Scientist: The target is a Trm112 family protein: MNSELLEIICCPETKQELLLAERDVVRKINRSIRDGAIKNRGGETVKERIDGGLIRKDGTVLYPIRKDIPILLIDESIKL

The starting nanobody, numbered sequentially along its chain, is: QVQLQESGGGLVQAGGSLKLSCTASGLTSRILAMGWFRQIARKKREFVASINLIVGRTNYLDSVKGRFIISRDDAKNTLYLQMNSLKPEDTAVYYCAATTELGTEFSEEDFDYWGQGTQVTVSS

Co-folded model of the target and the binder:
């Protein structure tokens, strides 16, 4: 994910800036996904690991990145 | 499936400091947030501090902000509460709490697992 794309994309819900999740955060989320502890905002248990994430500036929502593609869908997002 | 054990309580003079510890065991990789609550006598447990284990966000009761510091050692599965500038009003049983489902992180209802508590007594 290049930094130039980050300057133009925003949260589809609130229009807030999105920040690339740090590697440690992604690792912690993937550990929780493996253990079945993560539900997305659509109410589904997340079963597939993420390759990265975009965190809303308020720090409360993460949008998954899989195969270098940000998944900017509210129902697929993870409450933090 | 998560067990919590507090330690570090005791008697301290006003203006003094204590550091509480809470060690988690069991299915600790499922823990998403932890916190401290306190209870005076028969009153409802009062939120003191919380930490989100994914992003590190912390929250504090207004009356302890600037005096108490919540922190976590992930490698040791241990939560800490550094309590500075203690006042007699801080006298309470302090409880460690954890959750595997994120909520507001301020309410007793948001936490699923609880320790048995450790007494902190601040003398004037």
């Amino acid at each position: 994910m290049n930094s130039e794309l980050l300057e133009i994309i925003c949260c589809p819900e609130t229009k807030q800036e999105l920040l690339l999740a740090e590697r440690d955060v992604v690792r912690k989320i993937n550990r929780s996904i493996r253990d079945g502890a993560i539900k997305n905002r659509g109410g589904e248990t997340v079963k597939e690991r993420i390759d990265g994430g975009l965190i809303r500036k308020d720090g409360t929502v993460l949008y998954p990145i899989r195969k270098d593609i940000p998944i900017l869908l509210i129902d697929e997002s993870i409450k933090l | 499936q998560v067990q919590l054990q507090e330690s570090g309580g005791g008697l301290v003079q006003a203006g003094g400091s204590l550091k509480l510890s809470c060690t988690a065991s069991g299915l600790t990789s499922r823990i998403l947030a932890m916190g401290w609550f306190r209870q005076i006598a028969r009153k409802k447990r009062e939120f003191v501090a919380s930490i989100n284990l994914i992003v590190g966000r912390t929250n504090y009761l207004d009356s302890v902000k600037g005096r108490f510091i919540i922190s976590r050692d992930d490698a040791k599965n241990t939560l800490y509460l550094q309590m500075n500038s203690l006042k007699p009003e801080d006298t309470a049983v302090y409880y460690c709490a954890a959750t595997t489902e994120l909520g507001t992180e301020f309410s007793e209802e948001d936490f699923d697992y609880w320790g048995q508590g450790t007494q902190v007594t601040v003398s004037s």

Colleague: All structures and binding outcomes here are predictions, not measurements.

Scientist: What does L32Y+L102K do? Binder Leu32 in CDR1 rests against target Ile38, and Leu102 in CDR3 against target Lys79 and Leu80.

Colleague: The pair is computed to be strongly unfavorable, with no reliable placement on the target. Tyrosine may be too bulky, or the new lysine may repel target Lys79.

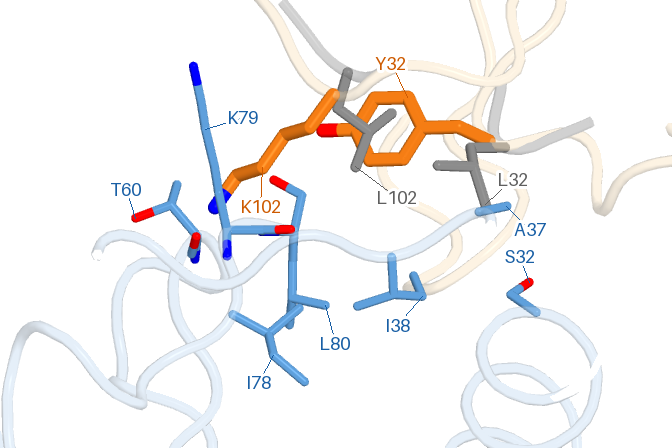
L32Y+L102K overlaid on the earlier pose near target Ile38, Lys79 and Leu80, with old side chains gray, new ones orange and target residues blue. Each close-up shows one of several predicted models, with close polar atoms joined by dashes; the text counts only contacts that most of the models share.

Scientist: And G56D+F106Y? Neither Gly56 in CDR2 nor Phe106 in CDR3 has a steady target contact.

Colleague: This variant is computed to be favorable and becomes the incumbent. Asp56 forms a salt bridge with target Lys28, plausibly outweighing the like charge of nearby target Asp24. Tyr106 stays unengaged, though its contribution can't be separated.

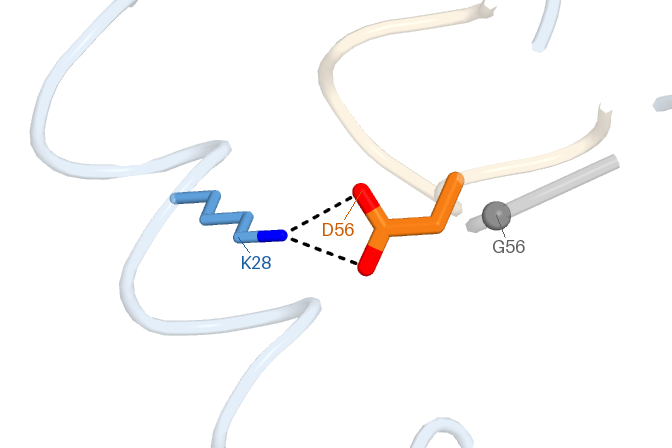
G56D beside target Lys28.

Scientist: What about I54L+S107K? Ile54 in CDR2 lies against target Lys28 and Ile29, while Ser107 in CDR3 has no stable partner.

Colleague: It is computed to be neutral, so the incumbent stays. Leu54 keeps both contacts and Lys107 finds none, suggesting that a similarly sized hydrophobe serves at 54.

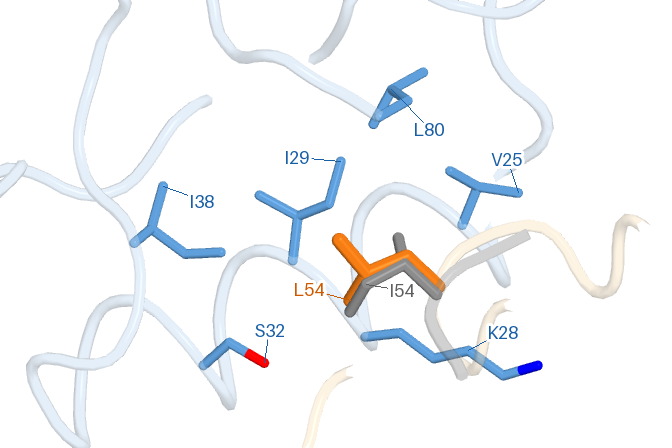
I54L near target Lys28 and Ile29.

Scientist: Next is S29R+R57N. Ser29 in CDR1 touches target Asp35, and Arg57 in CDR2 hydrogen-bonds to the backbone of target Gly59 and Leu80.

Colleague: The combination is computed to be very unfavorable, and no dependable pose emerges. Asparagine is probably too short for those bonds, and arginine may crowd position 29.

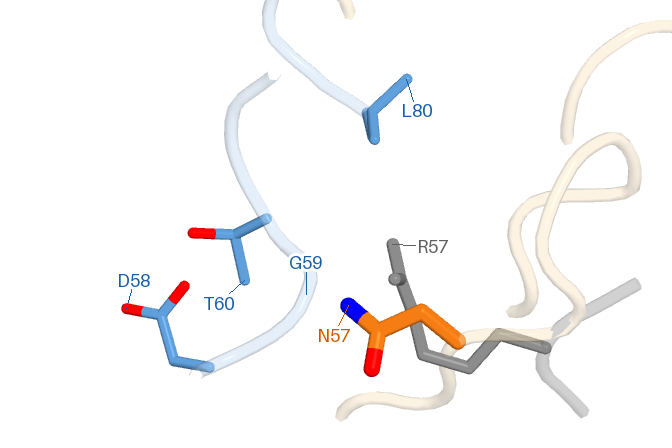
R57N near target Gly59 and Leu80.

Scientist: How does R30H fare? Arg30 in CDR1 bonds to the backbone of target Gly36 and leans on target Ala37.

Colleague: Computed to be favorable, it joins the incumbent. His30 keeps the Ala37 contact and hydrogen-bonds to the backbone of target Asp35 instead. A compact polar ring may suit this loop better than a long, flexible chain.

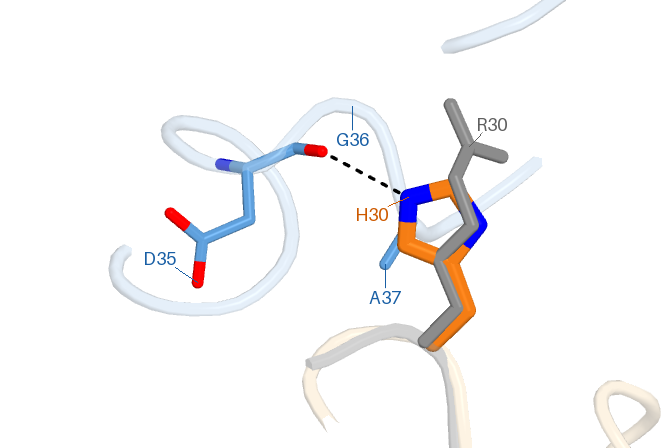
R30H beside target Asp35, Gly36 and Ala37.

Scientist: And I54T+G103P? Ile54 covers target Lys28 and Ile29, while Gly103 in CDR3 grazes target Lys79 and Leu80.

Colleague: These are computed to be highly unfavorable, leaving the pose uncertain. Threonine offers less hydrophobic surface, and proline may distort CDR3; either could be responsible.

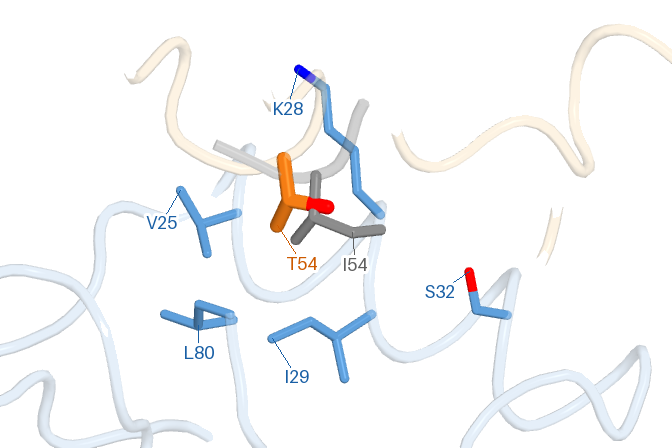
I54T near target Lys28 and Ile29.

Scientist: What of T99A+E105L? Both sit in CDR3 without lasting target contacts.

Colleague: The variant is computed to be favorable, and both substitutions carry forward. Neither new residue engages the target, and binder Leu102 loses its packing against target Lys79, so the contacts don't explain the gain.

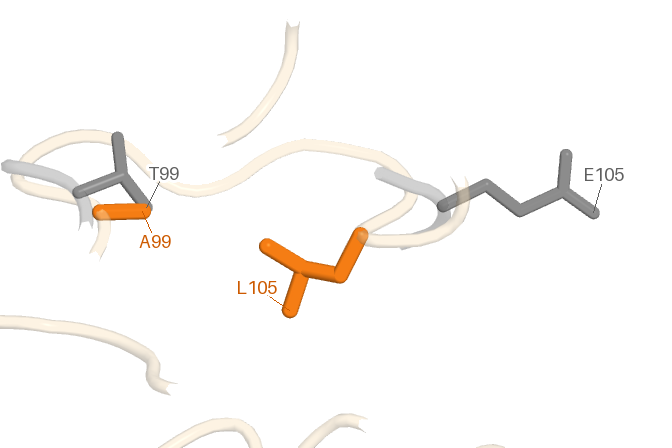
T99A+E105L, with no target residue close enough to draw.

Scientist: Then H30F+R57N? His30 holds target Asp35 and Ala37, and Arg57 the backbone of target Gly59 and Leu80.

Colleague: That is computed to be unfavorable. Phe30 lies against target Gly36 and Ala37 but cannot hydrogen-bond through its ring, and Asn57 has no steady partner. Losing backbone bonds at both sites is the likely cost.

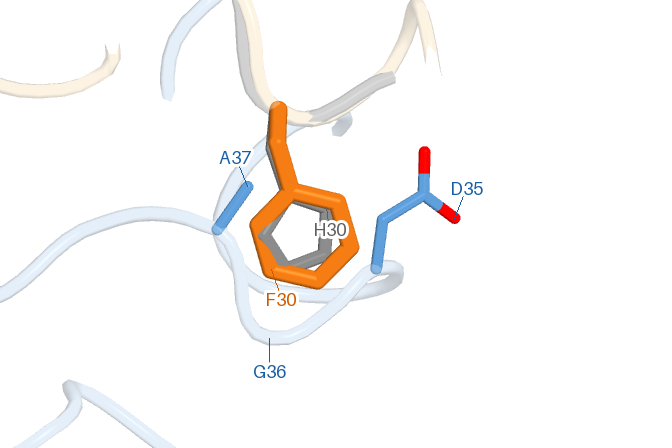
H30F beside target Asp35, Gly36 and Ala37.

Scientist: How about L32H+R57L? Binder Leu32 now only brushes target Ser32 and Ala37, while Arg57 keeps its backbone bonds.

Colleague: Together they are computed to be strongly unfavorable. His32 hydrogen-bonds to target Ser32 and meets Ala37, but Leu57 only skims target Gly59. Every variant replacing Arg57 has fared worse, suggesting its reach and hydrogen-bond donors matter, though it never changes alone.

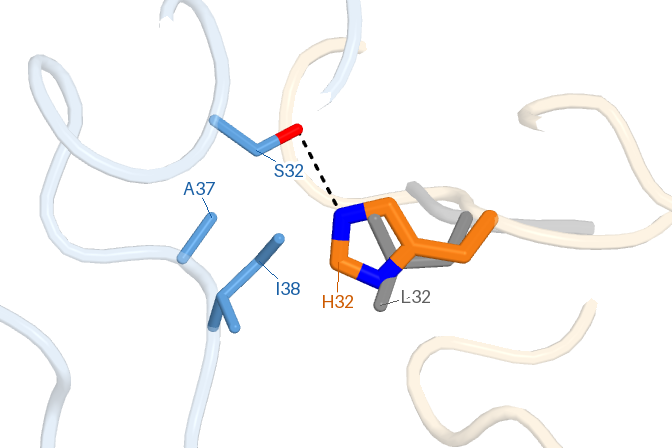
L32H near target Ser32, Ala37 and Ile38.

Scientist: And D56Q+L102Q? Asp56 pairs with target Lys28; Leu102 packs against target Leu80 and bonds through its backbone to target Lys79.

Colleague: The result is computed to be unfavorable. Gln102 touches target Ile38 and Lys79 and bonds to the backbone of target Lys39 and Lys79, but leaves Leu80. Gln56 hardly reaches Lys28. The new contacts apparently don't repay the lost salt bridge and hydrophobic packing.

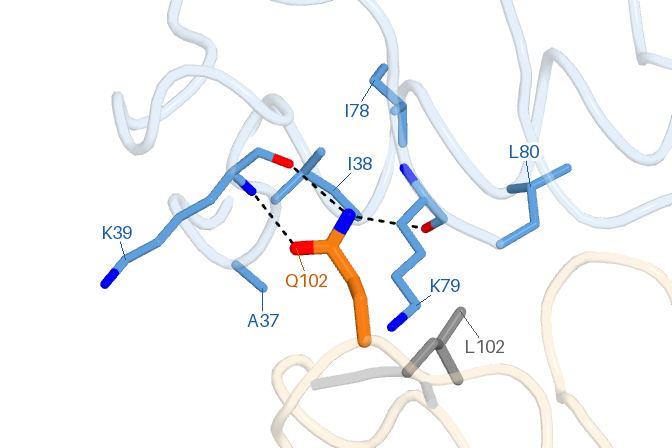
L102Q among target Ile38, Lys39, Lys79 and Leu80.

Scientist: What happens with L32F+L53F? Binder Leu32 lightly touches target Ser32 and Ala37, and Leu53 in CDR2 makes a backbone hydrogen bond to target Lys28.

Colleague: This one is computed to be very unfavorable. Phe53 keeps that bond and Phe32 presses against target Ser32, Ala37 and Ile38, but binder Ser29 and His30 both release target Asp35. The added bulk may displace CDR1.

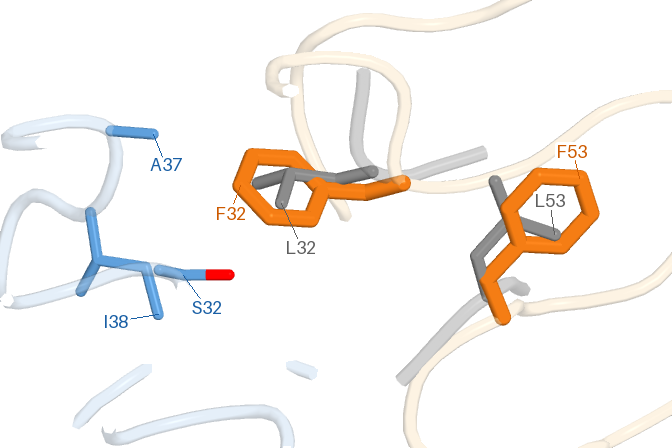
L32F+L53F with target Ser32, Ala37 and Ile38.

Scientist: And L53F+F111Y? Leu53 has that bond to target Lys28, while Phe111 in CDR3 has no regular contact.

Colleague: Here the pair is computed to be favorable, giving a new incumbent. Phe53 only grazes Lys28 and Tyr111 stays unengaged, but binder Leu32 and Leu102 regain packing with target Ile38 and Lys79, respectively. The benefit may be indirect, and it points to L32F as the previous variant's problem.

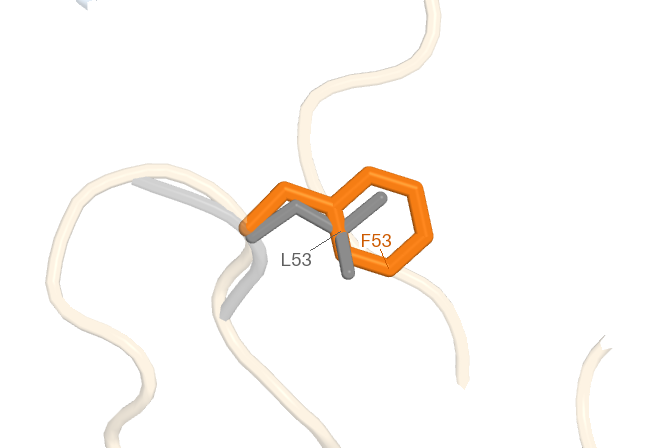
L53F, with no target residue close enough to draw.

Scientist: What about N52Y+G103A? Asn52 in CDR2 and Gly103 both just reach target Leu80.

Colleague: They are computed to be severely unfavorable, with no trustworthy pose. Both add volume beside Leu80, where room may be scarce. Both variants replacing Gly103 lose the pose, though each carries another substitution.

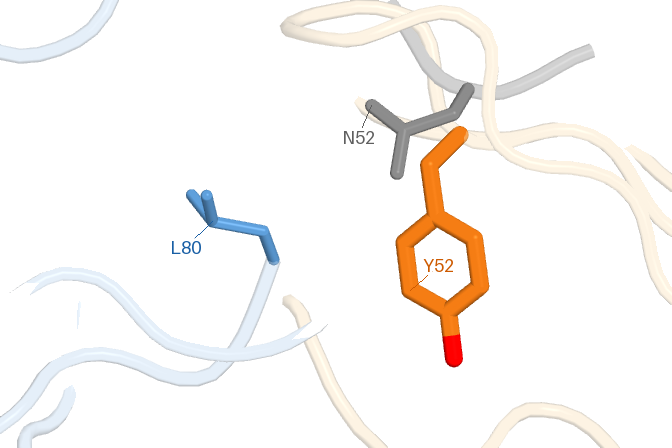
N52Y beside target Leu80.

Scientist: Next, D56A+E101A. Asp56 forms a salt bridge with target Lys28, and Glu101 in CDR3 forms one with target Lys79.

Colleague: The change is computed to be unfavorable. Neither alanine holds a contact, and binder Leu102 loses its backbone bond to Lys79. These lysines seem to reward acidic partners.

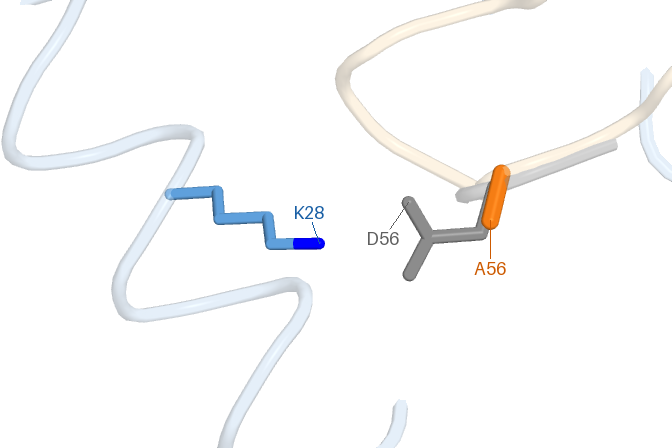
D56A beside target Lys28.

Scientist: And V55T+L102F? Val55 in CDR2 nestles against target Val25 and Leu80, and Leu102 against target Lys79 and Leu80.

Colleague: That variant is computed to be sharply unfavorable. Thr55 loses Val25. Phe102 keeps its packing but not the backbone bond to Lys79, and binder Arg57 lets go of Leu80. A hydroxyl may suit this hydrophobic patch poorly, or the ring may shift its neighbors.

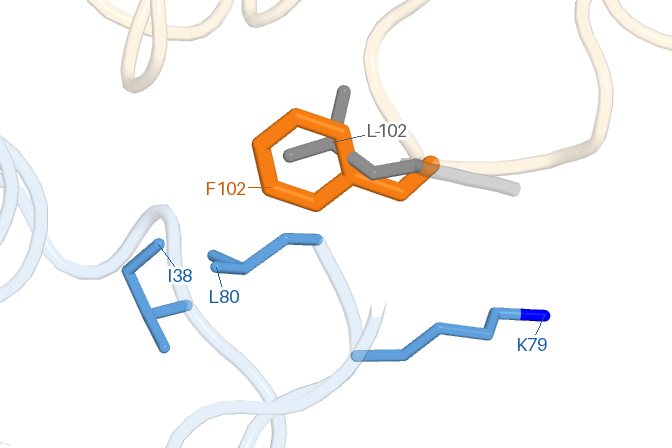
L102F near target Ile38, Lys79 and Leu80.

Scientist: How does L32V+E101Q do? Binder Leu32 rests on target Ile38, and Glu101 pairs with target Lys79.

Colleague: It is computed to be strongly unfavorable. Val32 only brushes target Ser32, Gln101 touches target Lys39 instead, and binder Leu102 again loses its backbone bond. Shorter reach and lost charge could both contribute.

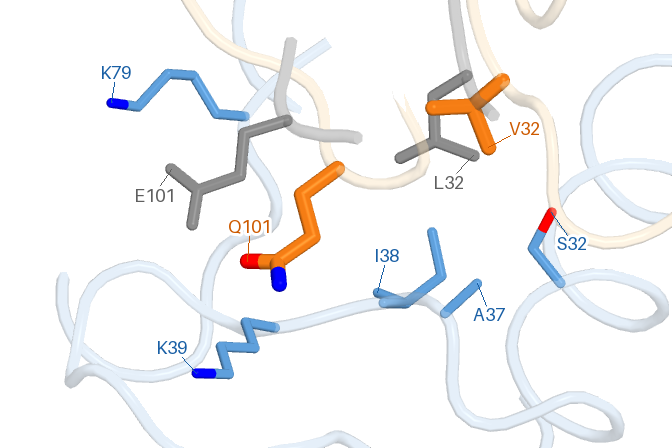
L32V+E101Q near target Ser32, Ile38, Lys39 and Lys79.

Scientist: And H30S+F53L? His30 bonds to the backbone of target Asp35 and touches target Ala37, while Phe53 skims target Lys28.

Colleague: These are computed to be very unfavorable. Leu53 recovers its backbone bond to Lys28, but Ser30 scarcely meets Ala37, and binder Leu32 and Leu102 lose packing with target Ile38 and Lys79. Serine is probably too small, and the reversal at 53 may undo an indirect benefit.

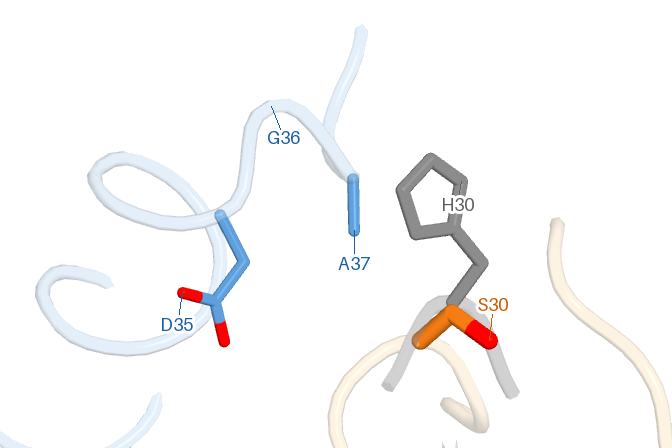
H30S beside target Asp35, Gly36 and Ala37.

Scientist: Which design is best overall?

Colleague: The incumbent carrying R30H+L53F+G56D+T99A+E105L+F106Y+F111Y. It is computed to be far more favorable than the start, with a confidently predicted interface. Its sequence is: QVQLQESGGGLVQAGGSLKLSCTASGLTSHILAMGWFRQIARKKREFVASINFIVDRTNYLDSVKGRFIISRDDAKNTLYLQMNSLKPEDTAVYYCAAATELGTLYSEEDYDYWGQGTQVTVSS

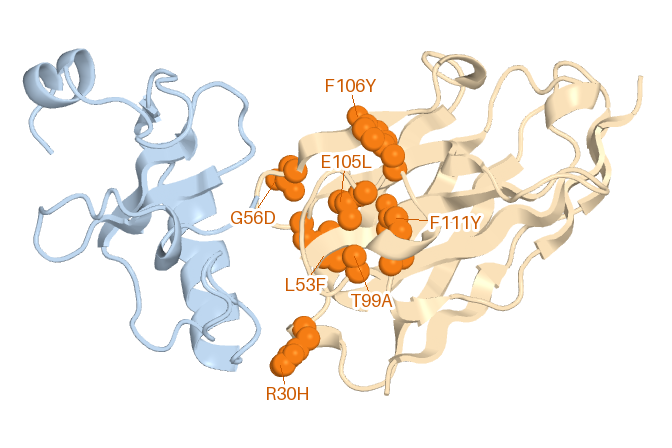
The final complex, with the target pale blue, the binder pale orange and side chains that differ from the start as orange spheres.

Scientist: So what does this target want from a binder?

Colleague: The predictions favor moderately sized hydrophobes on its nonpolar patches: binder Leu32 on target Ile38, isoleucine or leucine at 54 on target Ile29, Val55 on target Val25 and Leu80, and Leu102 on target Lys79 and Leu80. Around these, they favor binder acids, Asp56 and Glu101, facing target Lys28 and Lys79. They also favor hydrogen bonds to the target's backbone, from binder His30 to Asp35 and from binder Arg57 to Gly59 and Leu80.

They argue against resizing binder Leu32 or Leu102, making the hydrophobic positions polar, neutralizing those acids, replacing Arg57, or enlarging Asn52 and Gly103. Most substitutions come in pairs, so the evidence for any single position is tentative; only R30H shows its benefit alone.